Student: The target is a DUF1566 domain-containing protein from Pseudomonas: EETQDTSLAQVDGIPAIGAEWPGQGGIYAGLMRGRDGRPDYHLIVASAESDGELQWGGYGSKSSATSKWDGLANTKALVEEGGHPAAEFVASVTISGHNDFYLPAQAELMLTWANVPDVFAEGWHWSSTQYSADDAFGTTFGGGYTFSTGKGSDLRVRPVRRLIR

The starting minibinder is: QHISFKELVEQSAVLVIAGEYAEVEQAFREWFLEEDPGIGQDDLDDLYPQYLTQVKIYIAIQQ

Tutor: All structures and binding outcomes here are computed, not measured.

Student: Binder K6 touches target W113 and hydrogen-bonds to A114's backbone, while binder A60 touches target W69. Would you expect K6E with A60P to help engagement?

Tutor: No, they should hinder it greatly, and no reliable pose emerges. Glutamate cannot donate lysine's hydrogen bond, and proline disrupts helices, so either could be responsible.

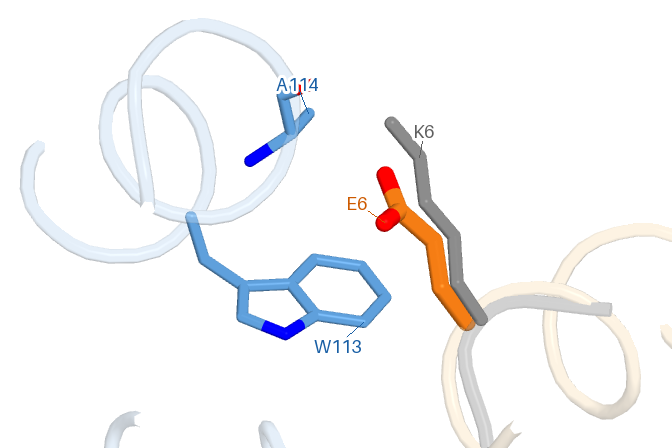
K6E overlaid on the earlier pose near W113 and A114, with the old side chain gray, the new orange and target residues blue. Each close-up shows one of several predicted models, with close polar atoms joined by dashes; the discussion ignores those that don't recur across predictions.

Student: Binder Q62, ending helix 3, has no steady target contact. Would Q62D help or hurt?

Tutor: Hurt, badly, in the prediction, leaving the pose uncertain. The contacts don't explain it, though aspartate generally suits helix ends of this kind poorly.

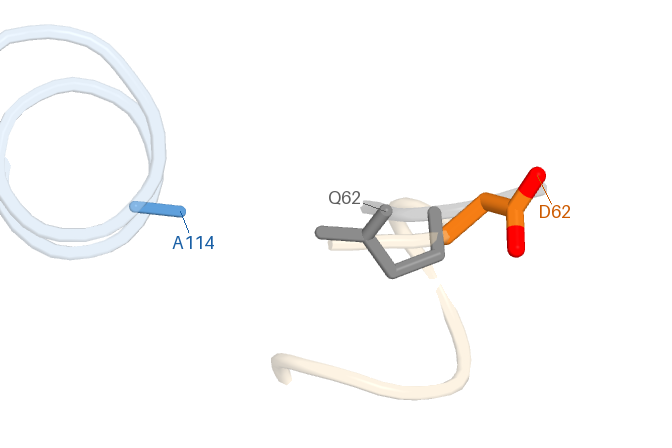
Q62D overlaid on the earlier pose near target A114.

Student: Binder Q50 touches target F147 and hydrogen-bonds to S148. Would Q50T, together with K6W beside target W113 and A114, compromise the hold?

Tutor: Yes, likely severely. The pose shifts, with W6 against target W113, T139 and T146, and T50 against F147. Both positions lose their hydrogen bonds, as does binder Q54 with target G144, which may explain the drop.

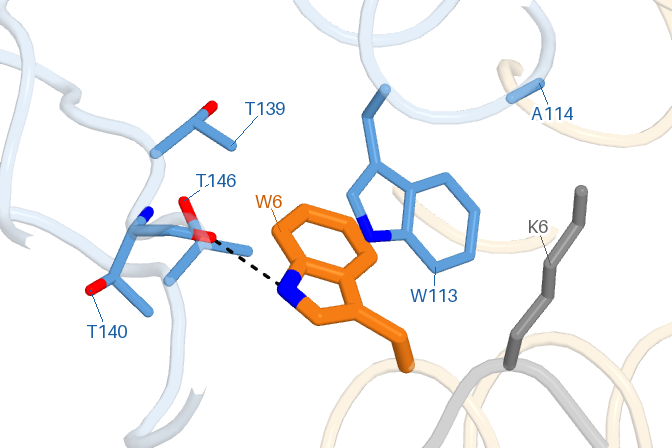
K6W with target W113, A114, T139 and T146.

Student: Would you expect Q50D alone, at that F147 and S148 site, to help?

Tutor: No, it should hinder engagement. D50 only grazes target Y131, F137 and S148, and binder F32 and L47 lose F147. Aspartate seems too short to replace glutamine's hydrogen bonds.

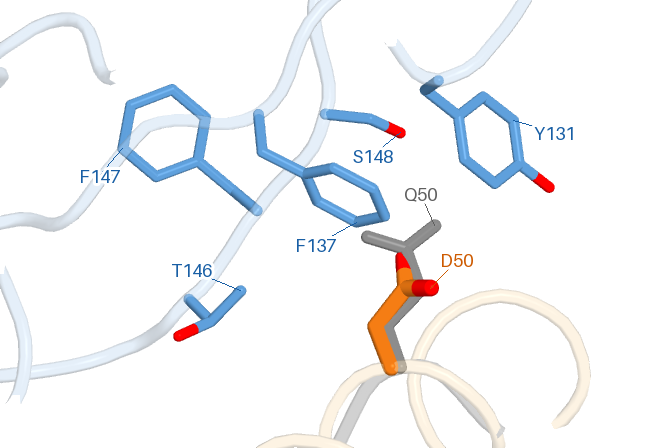
Q50D with target Y131, F137, F147 and S148.

Student: Binder F32 rests on target Y145 and F147, and binder I61 on W69, M110 and L111. Would F32P with I61R help or hurt?

Tutor: Hurt, heavily, with no dependable pose predicted. Proline may break helix 2, and arginine brings charge to a greasy patch; their effects can't be separated.

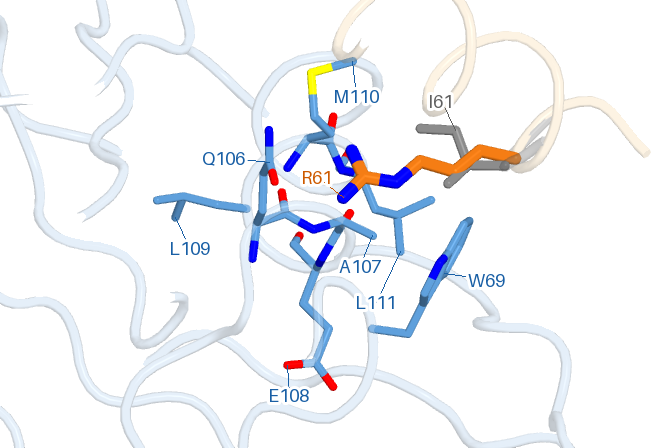
I61R overlaid on the earlier pose near target W69, M110 and L111.

Student: Would Q62M, replacing that glutamine with no steady contact, compromise the hold?

Tutor: Unlikely; the hold would probably tighten, making this the current lead. M62 just brushes target A114 and N115. Such light contact explains little, but methionine favors helices more than aspartate does, which could fit both results.

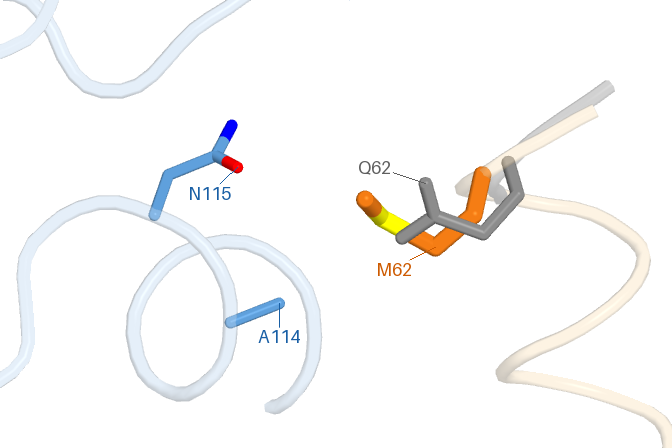
Q62M with target A114 and N115.

Student: Binder L47 leans on target F147, which binder Y51 grazes. Would you expect L47V with Y51I to help?

Tutor: No, they should hinder engagement sharply. Both new residues touch F147, but binder F28 and Q50 lose it. Two beta-branched side chains may disturb the surrounding packing.

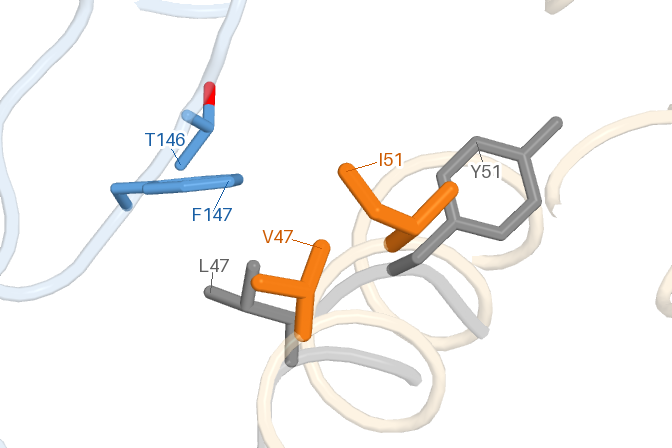
Y51I and L47V with target T146 and F147.

Student: Binder V9, in helix 1, contacts target W113. Would V9L help or hurt?

Tutor: Neither, really, in the model. L9 keeps W113, binder Y58 loses it, and binder F5 gains target G143. Either aliphatic residue seems adequate, and V9 stays.

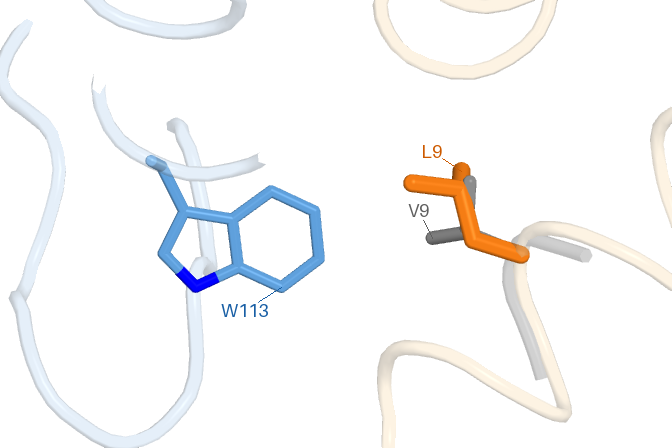
V9L with target W113.

Student: In the current lead, binder F5 touches target G144 and Y145, and binder F32 touches F147. Would F5Y with F32M compromise the hold?

Tutor: Unlikely; it would probably tighten, and this mutant becomes the current lead, retaining M62. Y5 meets target W113 and Y145, while M32 spans Y145 and F147. Each bridges two aromatic rings, a plausible benefit, though neither earns the credit alone.

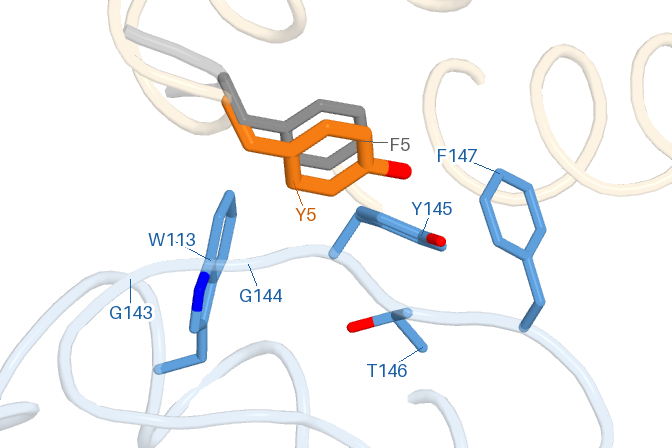
F5Y with target W113, G144, Y145 and F147.

Student: Would you expect Y51H to help, given that binder Y51 only skims target F147?

Tutor: No, predicted engagement seems unaffected, so Y51 stays. H51 has no steady contact, while binder Y5 picks up F147. Tyrosine's light touch appears dispensable.

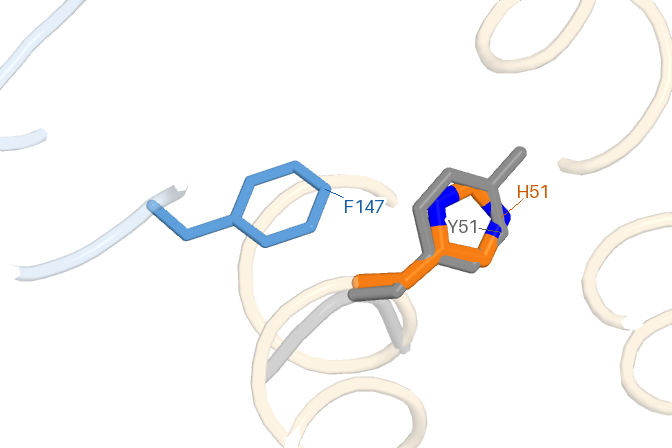
Y51H with target F147.

Student: Binder M32 spans target Y145 and F147, while binder Q41 has no lasting contact. Would M32W with Q41K help or hurt?

Tutor: Hurt, the prediction says. W32 keeps both partners, and K41 finds none. Binder Q54 gains hydrogen bonds to target G144 and T146, and binder Y58 gains M110, but binder F28 loses F147. Tryptophan may crowd the site, although the lysine could also matter.

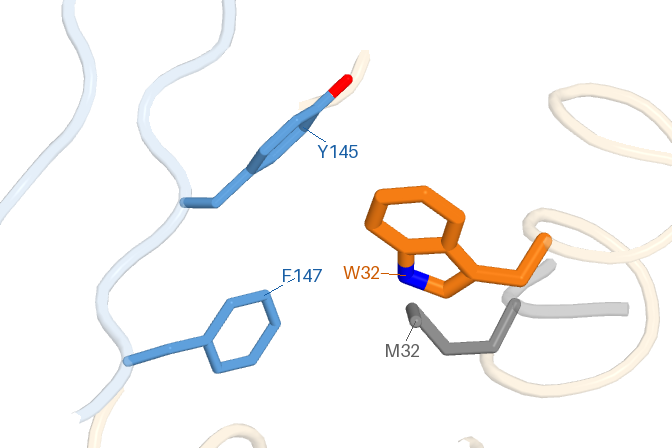
M32W with target Y145 and F147.

Student: Binder Q54 touches target M110 and T146, hydrogen-bonding to the latter's backbone. Would Q54N compromise the hold?

Tutor: Unlikely; it probably stays the same. N54 preserves those contacts and adds a hydrogen bond to target Q106, while binder M32 loses Y145. Either amide apparently serves, and Q54 stays.

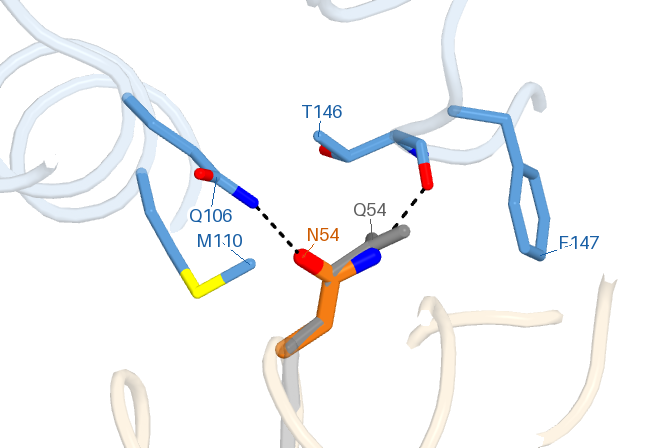
Q54N with target Q106, M110 and T146.

Student: Binder Q50 now touches target Y131 and F147 and bonds to S148; binder I57 contacts K68, W69, Q106, A107 and M110. Would you expect Q50L with I57M to help?

Tutor: No, they should hinder engagement greatly. L50 touches only target F137, M57 loses M110, and binder T53 and Q54 lose K68 and T146 respectively. Every position 50 swap has forfeited the S148 hydrogen bonds, suggesting they matter, though I57M may contribute.

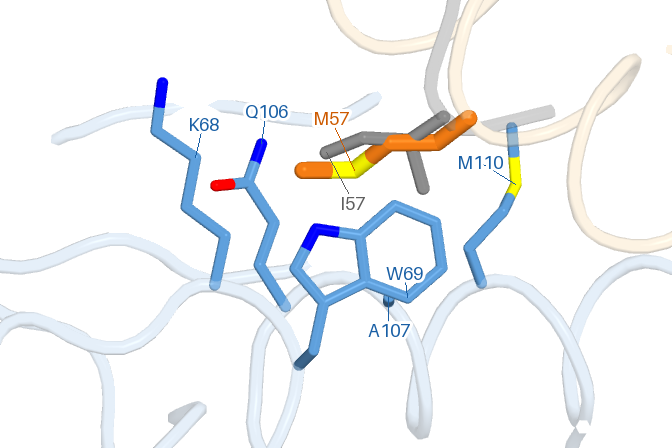
I57M with target K68, W69, Q106, A107 and M110.

Student: Binder Y58 lies against target W113 and A114. Would Y58R help or hurt, alongside Q54T at target M110 and T146?

Tutor: Hurt, by a large predicted margin. The pose shifts, T54 keeps only M110, and R58 only A114. Losing the T146 hydrogen bond, the aromatic packing on W113, or both could be the cause.

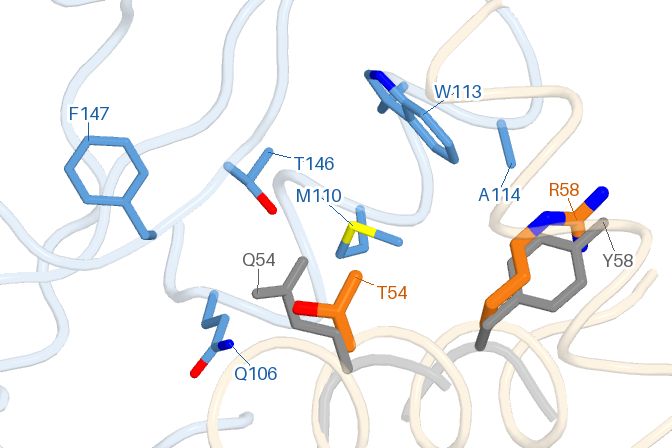
Q54T and Y58R with target M110, W113, A114 and T146.

Student: Would L47V alone, beside target F147, compromise the hold?

Tutor: Unlikely; it probably stays the same, so L47 remains. V47 still reaches F147, although binder Q54 loses packing against T146. That points to Y51I, or the combination, for the earlier drop, though the lead has since changed.

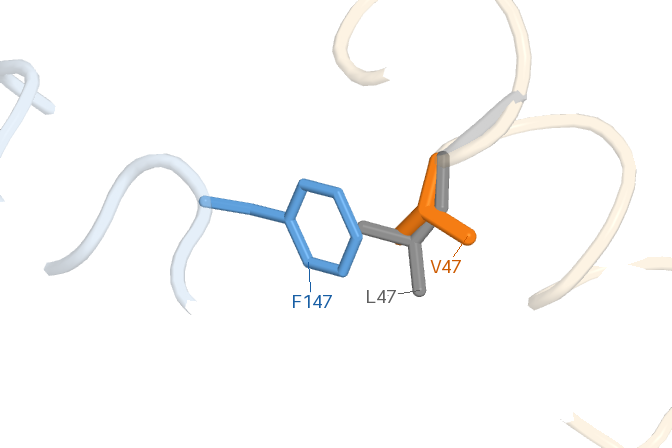
L47V with target F147.

Student: Binder Y5 bridges target W113 and Y145. Would you expect Y5V to help?

Tutor: No, it should hinder engagement. V5 touches target G144 and Y145 but misses W113, although binder Y58 gains M110. Valine is probably too small to replace the ring.

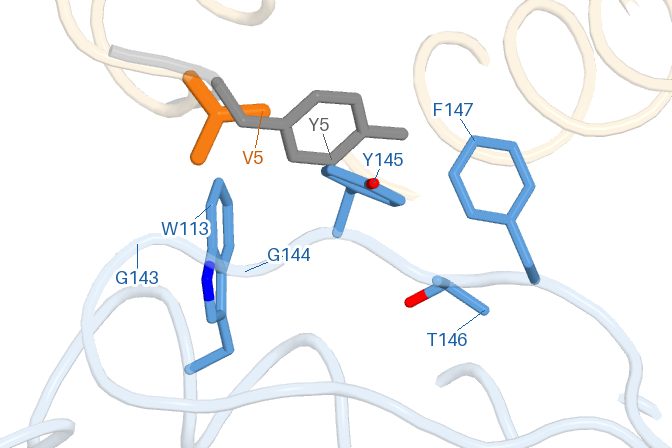
Y5V with target W113, G144 and Y145.

Student: Binder Q26, in helix 2, makes no steady target contact. Would Q26R help or hurt?

Tutor: Neither, really, as predicted. R26 also stays clear of the target, presumably explaining the indifference, and Q26 is kept.

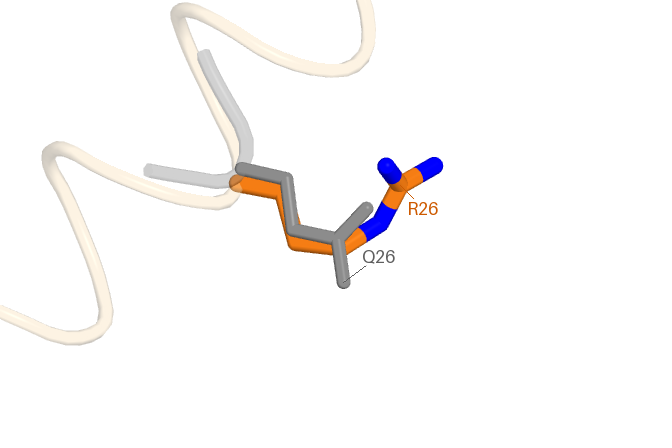
Q26R, with no target residue close enough to draw.

Student: Which design comes out best?

Tutor: The one carrying F5Y, F32M and Q62M, with a confidently modelled interface and far better predicted binding than the start: QHISYKELVEQSAVLVIAGEYAEVEQAFREWMLEEDPGIGQDDLDDLYPQYLTQVKIYIAIMQ

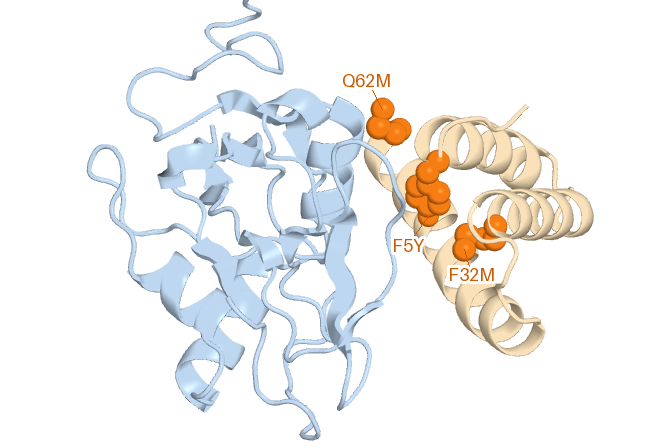
The final complex, target pale blue and binder pale orange, with changed side chains as orange spheres.

Student: What does this target want from a binder?

Tutor: The predictions favor nonpolar packing on its aromatic rings, anchored by hydrogen bonds. Around target W113, Y145 and F147, they favor an aromatic at binder position 5, aliphatic residues at 9 and 47, and methionine at 32 alongside Y5, supported by binder F28, W31 and Y58. Binder I57 and I61 cover target W69 and M110, though neither was swapped alone.

For hydrogen bonds, they favor binder K6 reaching target A114, glutamine at 50 reaching S148, and either amide at 54 reaching T146. At 62, methionine is preferred.

They disfavor aspartate at 50 or 62 and valine at 5. Helix prolines, arginine at 58 or 61, tryptophan at 6 or 32, and isoleucine at 51 also look risky, but that evidence comes only from paired swaps.